# Design review of a minibinder against FlgB

The target was the flagellar basal body rod protein FlgB from Spirochaetota.

Target sequence: MLFGTNSDFGKKMEIFRMSLQATSLRRQVIADNIANADTPFFKRAEVTFESQLKRALDSERKESFPALLTDKRHMAFEEYIDYRGVKPQIRIEYDSNYRNDKNNVDIDKEMTDATKNAMQYNALLEAYSRNIRILDTVMR

Starting binder: MSKKEEFKSLLKEFDELVKNSKDPEDLVDATFVLAFVIQAFMDGDIEEAIEQLKQGIEDLKNN

Here is the predicted structure of the unmutated complex.
Amino acid sequence: MLFGTNSDFGKKMEIFRMSLQATSLRRQVIADNIANADTPFFKRAEVTFESQLKRALDSERKESFPALLTDKRHMAFEEYIDYRGVKPQIRIEYDSNYRNDKNNVDIDKEMTDATKNAMQYNALLEAYSRNIRILDTVMR
Amino acid sequence: MSKKEEFKSLLKEFDELVKNSKDPEDLVDATFVLAFVIQAFMDGDIEEAIEQLKQGIEDLKNN
Repeated sequence: MLFGTNSDFGKKMEIFRMSLQATSLRRQVIADNIANADTPFFKRAEVTFESQLKRALDSERKESFPALLTDKRHMAFEEYIDYRGVKPQIRIEYDSNYRNDKNNVDIDKEMTDATKNAMQYNALLEAYSRNIRILDTVMR
Repeated sequence: MSKKEEFKSLLKEFDELVKNSKDPEDLVDATFVLAFVIQAFMDGDIEEAIEQLKQGIEDLKNN
């Protein structure tokens, strides 16, 4: 089975694409943090995306409840978030454990984040390889 | 020459371009292109699948 037979195929692919774009941006931001681990007064940046995406997707689930007429109108006015508009955002972290040089880079944490980010990229490689394998099988 | 042979040749060329690319965005785009090619096959439209793959190859070369 390649994908589901309903409308969420396109949605899953769009979310996948958005997530990998965020992963690519995050790799660069983490590399900049690491390169400046010894730069006095440097404030690390981070990329926020997944929590914003989750919040938008959760706003859709609230609309699926059986009492939709009143809740749907209320949610659409106040809480509904279109996931297609969610974009990765670079945020500078000013608070945190200060070092004597006012740099807030924690090398061990940055390396852990880099490893986690690289694992997400490797998951894309596996998804790509799976798609190639499906096409090989169909074409024989 | 044949439609099946043309598709297999294009797929091999596409895969080589992706594996040799230095741009991580190419892997993202390539995965998406193949998902649409698979969808075209599931819709029974091999001509659309070939066209999508050709477009993906052109896009990778113009990066």

Every structure and binding outcome described here was computed rather than measured.

## Both ends of the interface

The first design made the edits Leu11Ile and Glu25Arg in the starting binder, which served as the initial template. Carrying both, the binder was predicted to bind far more strongly. In binder helix 1, Ile11 kept leucine's contact with target Leu135 but lost Ile132. In helix 2, Glu25 had only grazed target Gln21 and Ser24, whereas Arg25 lay against Gln21 and made a backbone hydrogen bond with it. Binder Val28 and Asp29 also engaged that glutamine, which may explain the gain, though neither edit was isolated. This design became the template.

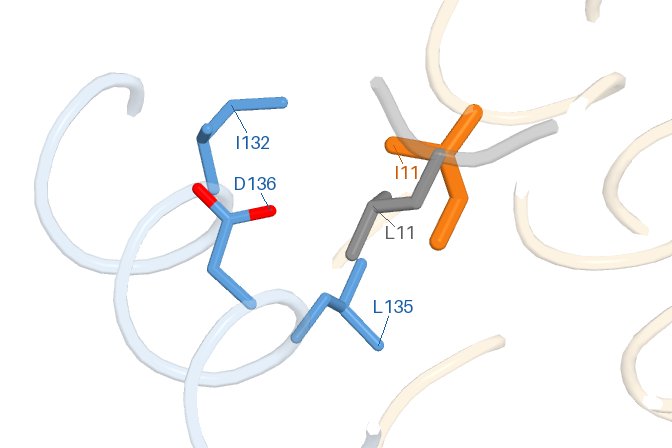
Leu11Ile beside target Ile132 and Leu135, with the old side chain gray, the new one orange and target residues blue. Dashes in these pictures mark polar contacts in a single prediction; the text goes by what most predictions agree on, which may be fewer bonds.

Computed for Asp15Phe with Phe41Val: much weaker binding than the template's. The binder could no longer be placed reliably on FlgB. Its Asp15 had hydrogen-bonded to target Tyr128, which a phenyl ring could not match, while valine probably lacked Phe41's reach toward target Val138 and Met139.

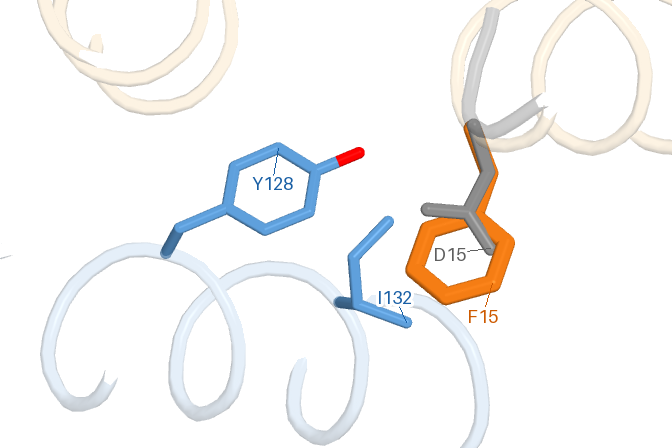
Asp15Phe laid onto the template's pose, with target Tyr128 and Ile132.

## The hydrophobic face of binder helix 2

The variant with Phe32Leu and Phe41Trp was predicted to bind the target far worse. Binder Phe32 had touched target Phe3, Met13, Phe16, Arg17 and Leu20, of which the smaller leucine retained only Met13 and Arg17. Binder Trp41 kept target Val138 but lost Met139, and contacts with target Gln21 fell away too. Either edit could have been responsible.

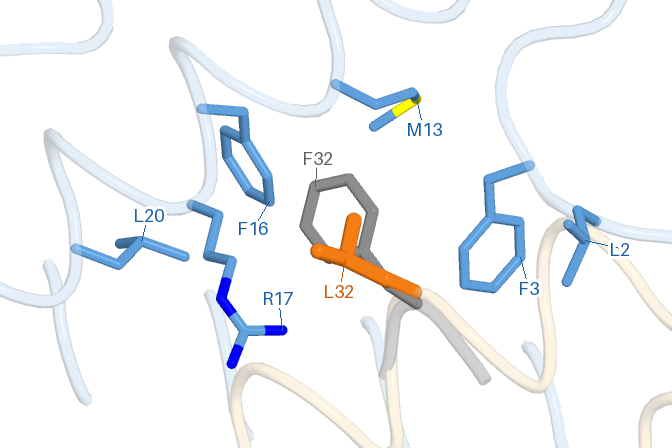
Phe32Leu among target Phe3, Met13, Phe16, Arg17 and Leu20.

Under Leu34Ile and Phe41Ile, the modelled interface became much weaker. Binder Ile34 kept leucine's partners, target Tyr128, Asn131, Ile132 and Leu135. Ile41, however, only brushed the target's Val138 and Met139, where the ring had rested. Despite a few new contacts elsewhere, the salt bridge from binder Asp29 to target Arg17 disappeared. Lost packing at position 41 was a plausible cause, although Ile34 could not be cleared.

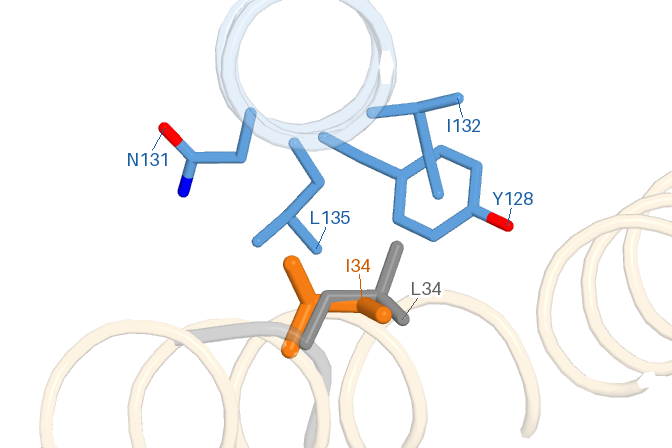
Leu34Ile with target Tyr128, Asn131, Ile132 and Leu135.

## Along the target helix from Tyr121 to Ile132

Our model estimated that Asp15His greatly diminished binding. No dependable binding arrangement emerged, so the new contacts were unknown. This single edit suggested that binder Asp15 mattered in its own right: histidine can form hydrogen bonds, but its ring may not reproduce the geometry or charge of a small carboxylate facing target Tyr128.

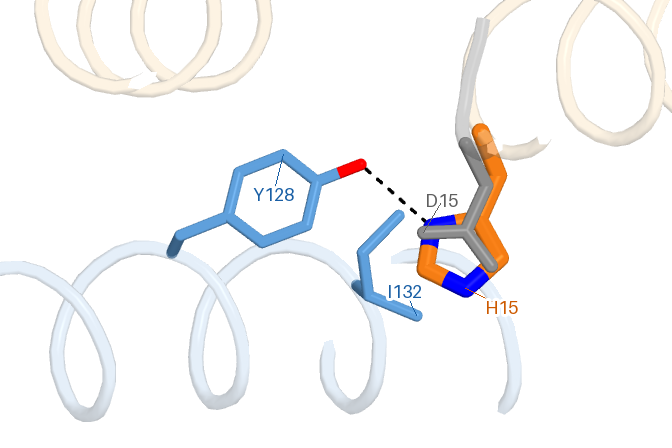
Asp15His near target Tyr128 and Ile132.

Should Pro24Met be adopted on this template, the prediction ran, the target would be held more weakly. Binder Pro24 had touched only target Ser24, while methionine also reached target Tyr121 and Leu124. These added contacts did not explain the decline, and the template kept its proline.

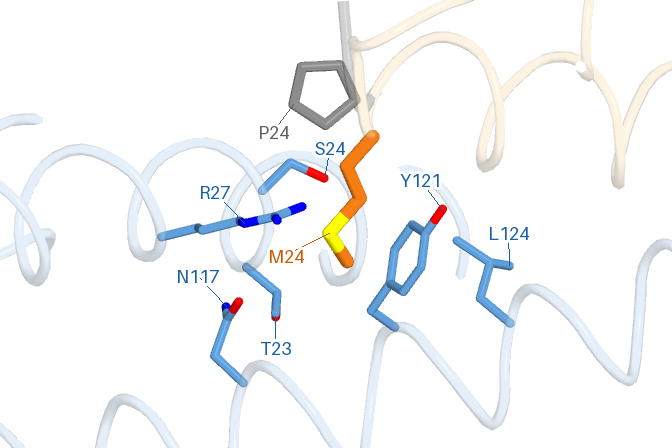
Pro24Met with target Ser24, Tyr121 and Leu124.

Carrying Thr31Ile, the binder was expected to be much weaker than the template. Isoleucine preserved threonine's contacts with target Leu124, Ala127 and Tyr128, along with the backbone hydrogen bond to Asn131. The losses lay elsewhere: binder Lys4, Asp15 and Val28 parted from target Met139, Ile132 and Gln21, respectively. The larger side chain may have shifted how this binder sat.

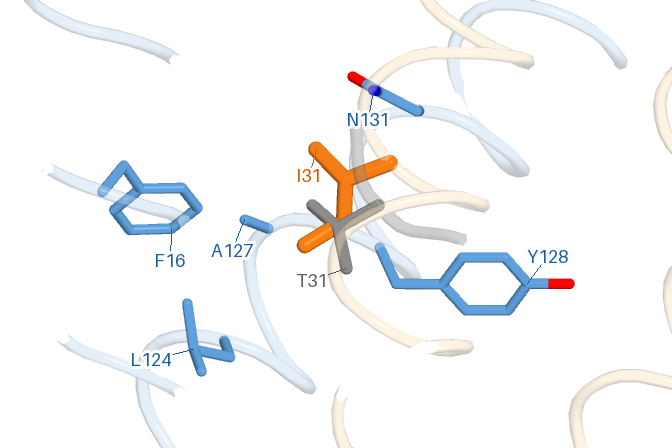
Thr31Ile beside target Leu124, Ala127, Tyr128 and Asn131.

Computed for Ala30Ile: far weaker binding to the target. The resulting complex was too uncertain to interpret. In the template, the methyl group of binder Ala30 lay against target Tyr128, so a bulky, branched replacement probably crowded the ring.

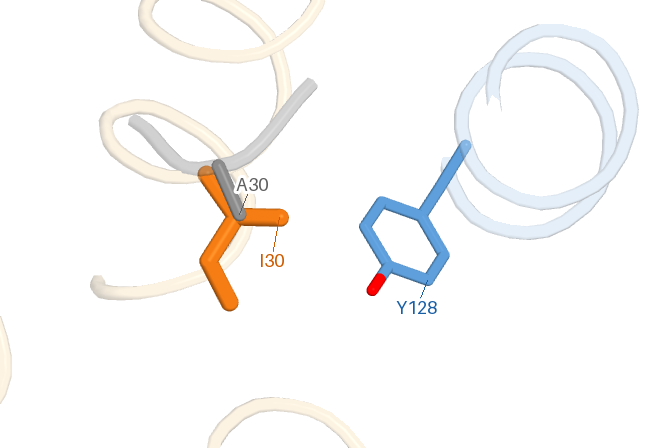
Ala30Ile superimposed on the template's pose, with target Tyr128.

## Across the two target helices

The variant with Val28Phe and Thr31Ile was predicted to bind the target better. Binder Val28 had touched target Leu20, Gln21 and Leu124. Phe28 instead spread over target Met13, Phe16, Arg17 and Leu20, a largely nonpolar surface suited to an aromatic ring. Binder Ile31 kept threonine's contacts, while Phe32 gave up target Phe16 and Asp29 lost its hydrogen bond to target Gln21. Binder Arg25 also came close to the similarly charged target Arg17.

Because Thr31Ile alone had done poorly on the same template, Phe28 accounted for the turnaround. Whether Ile31 helped beside it or was merely tolerated remained unknown, since Val28Phe was never tried alone. Both edits entered the template.

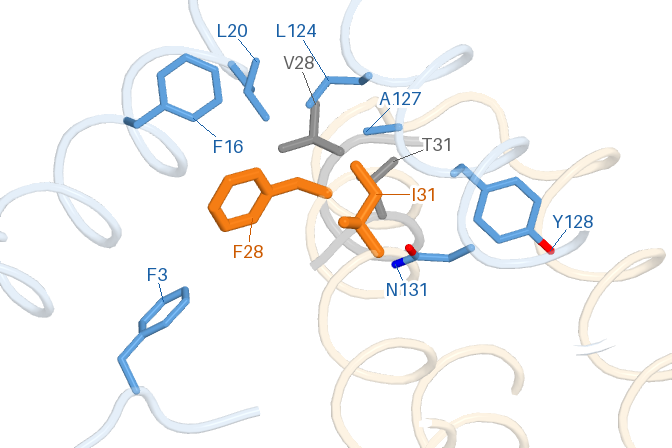
Val28Phe and Thr31Ile with target Phe16, Leu20, Leu124, Ala127, Tyr128 and Asn131.

## Around target Tyr128

Under Leu27Trp and Ala30Val, the interface was predicted to become much weaker. The model found no trustworthy placement for the binder. Its Leu27 had nestled among target Tyr121, Leu124, Leu125 and Tyr128, and Ala30 had also met Tyr128. Both edits added bulk to an apparently snug region, and either might have overfilled it.

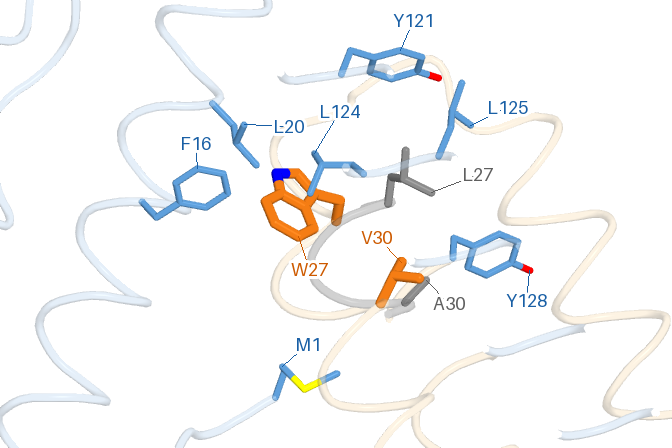
Leu27Trp and Ala30Val laid onto the template's pose, with target Tyr121, Leu124, Leu125 and Tyr128.

Our model estimated that Val18Tyr with Ala30Asp sharply reduced binding. Again the binder's position was unresolved. Both original side chains had offered compact nonpolar surfaces to target Tyr128. Tyrosine may have been too large, while aspartate may have put a charge where little water could reach it.

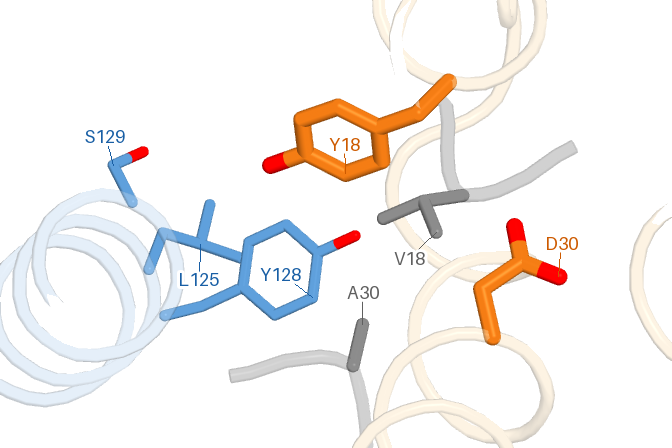
Val18Tyr and Ala30Asp near target Leu125, Tyr128 and Ser129.

Were Phe14Met and Ala30Gly adopted, the target was expected to be held about equally tightly. Binder position 14 scarcely reached target Tyr128 with either side chain, and glycine gave up most of alanine's contact with that ring. In this pairing at least, shrinking position 30 was tolerated, suggesting that its small size mattered more than its methyl contact. The template stayed unchanged.

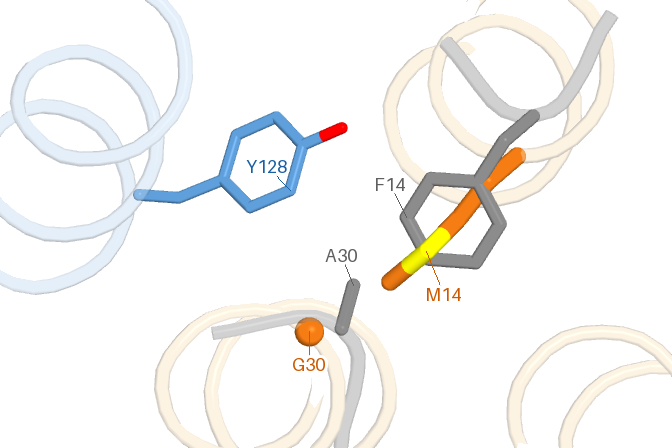
Phe14Met and Ala30Gly beside target Tyr128.

Carrying Asp15Phe and Phe32Val, the binder was predicted to be far weaker than the template. No reliable complex was obtained. The edits removed both the carboxylate that had bonded to target Tyr128 and the ring that had touched target Phe3. Their effects could not be separated, but the result agreed with the earlier replacements of binder Asp15.

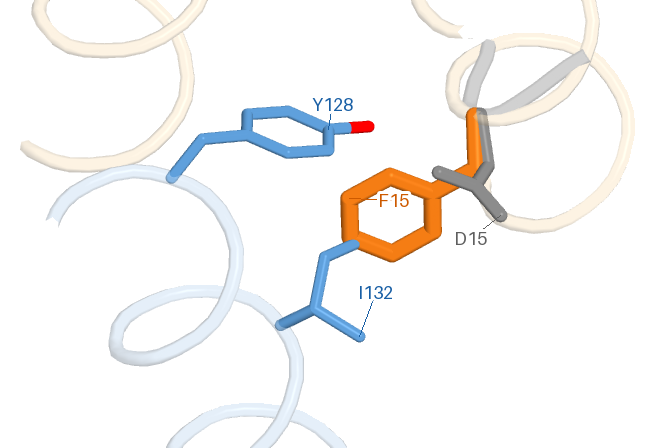
Asp15Phe overlaid on the template's pose, beside target Tyr128 and Ile132.

## The edges of the interface

Computed for Phe7Lys with Asp29Glu: weaker binding to the target. Binder Glu29 preserved aspartate's packing and salt bridge with target Arg17. Lys7 kept target Met139 but lost Leu135, although binder Ile11 and Phe41 gained contacts on that patch. Trading an aromatic ring for a charge beside nonpolar residues seemed the likelier cost, but it was not tested alone.

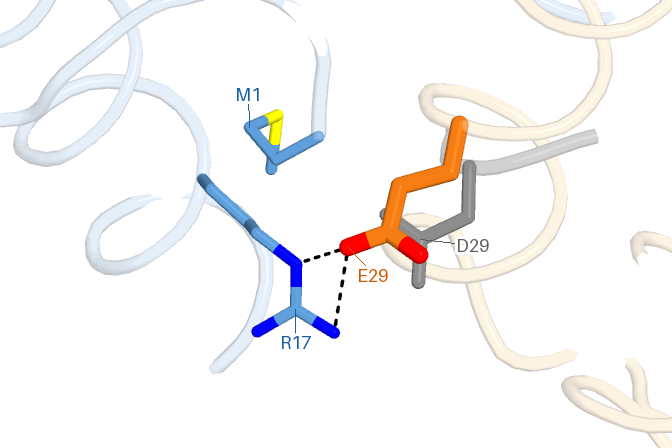
Asp29Glu with target Met1 and Arg17.

The variant with Lys8Arg and Val37Tyr bound the target far worse in the prediction. Its placement was too doubtful to reveal new contacts. Binder Lys8 had lain against target Met139, and Val37 against target Leu135. Arginine conserved the charge, so crowding by the much larger tyrosine was a reasonable, unproven explanation.

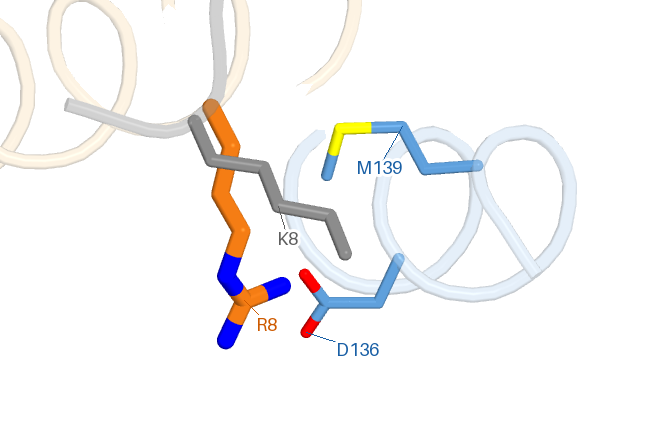
Lys8Arg laid onto the template's pose, with target Asp136 and Met139.

Under Pro24Met, now made on the template containing Phe28 and Ile31, the modelled interface became stronger. Here proline had touched target Leu20, Ser24 and Tyr121. Methionine kept Leu20 and Tyr121, added target Thr23 and Gln120, and made a backbone hydrogen bond with Ser24. The same edit had lowered predicted binding before, so the intervening edits may have positioned this end of the helix where a long, flexible side chain could fit between the target helices. The edit was kept.

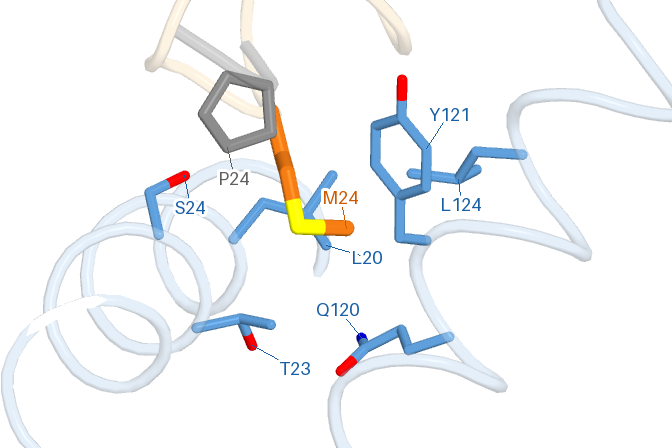
Pro24Met among target Leu20, Thr23, Ser24, Gln120 and Tyr121.

## The whole interface

The best design combined Leu11Ile, Pro24Met, Glu25Arg, Val28Phe and Thr31Ile. Its interface was modelled with confidence, and its predicted binding was far better than the starting binder's.

Final binder: MSKKEEFKSLIKEFDELVKNSKDMRDLFDAIFVLAFVIQAFMDGDIEEAIEQLKQGIEDLKNN

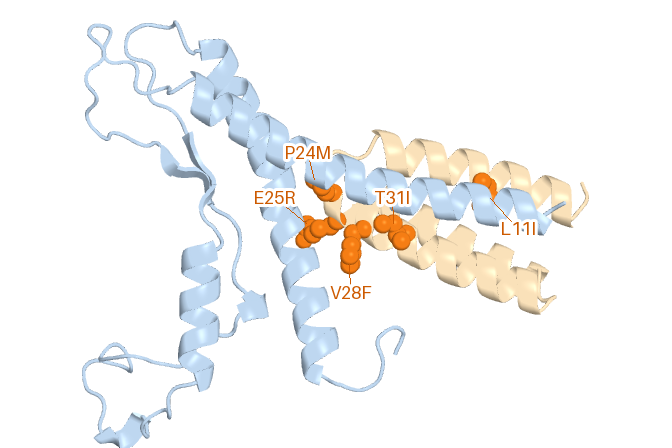
The final complex, with FlgB pale blue, the binder pale orange and side chains that differ from the start as orange spheres.

The predictions favored a mostly hydrophobic binder face fitted closely around target Tyr128. On the binder, that meant aspartate at 15 for the hydrogen bond, aliphatic side chains at 18, 27 and 34, and alanine or possibly glycine at 30. Every design that replaced Asp15 or enlarged Ala30 was predicted to bind far worse.

Toward the target's Met13 to Ser24 stretch, the favored binder had an aromatic ring at 28, arginine at 25 and an acid at 29 to pair with target Arg17. Binder Met24 and Ile31 belonged in that setting only with Phe28 present, as each lowered predicted binding without it.

At target Leu135, Val138 and Met139, the predictions favored nonpolar cover from binder Phe7, Ile11, Val37, Ile38 and Phe41. On the less certain evidence of paired edits, they argued against a charge at binder position 7, large rings at 18, 27 or 37, and replacing phenylalanine at 32 or 41.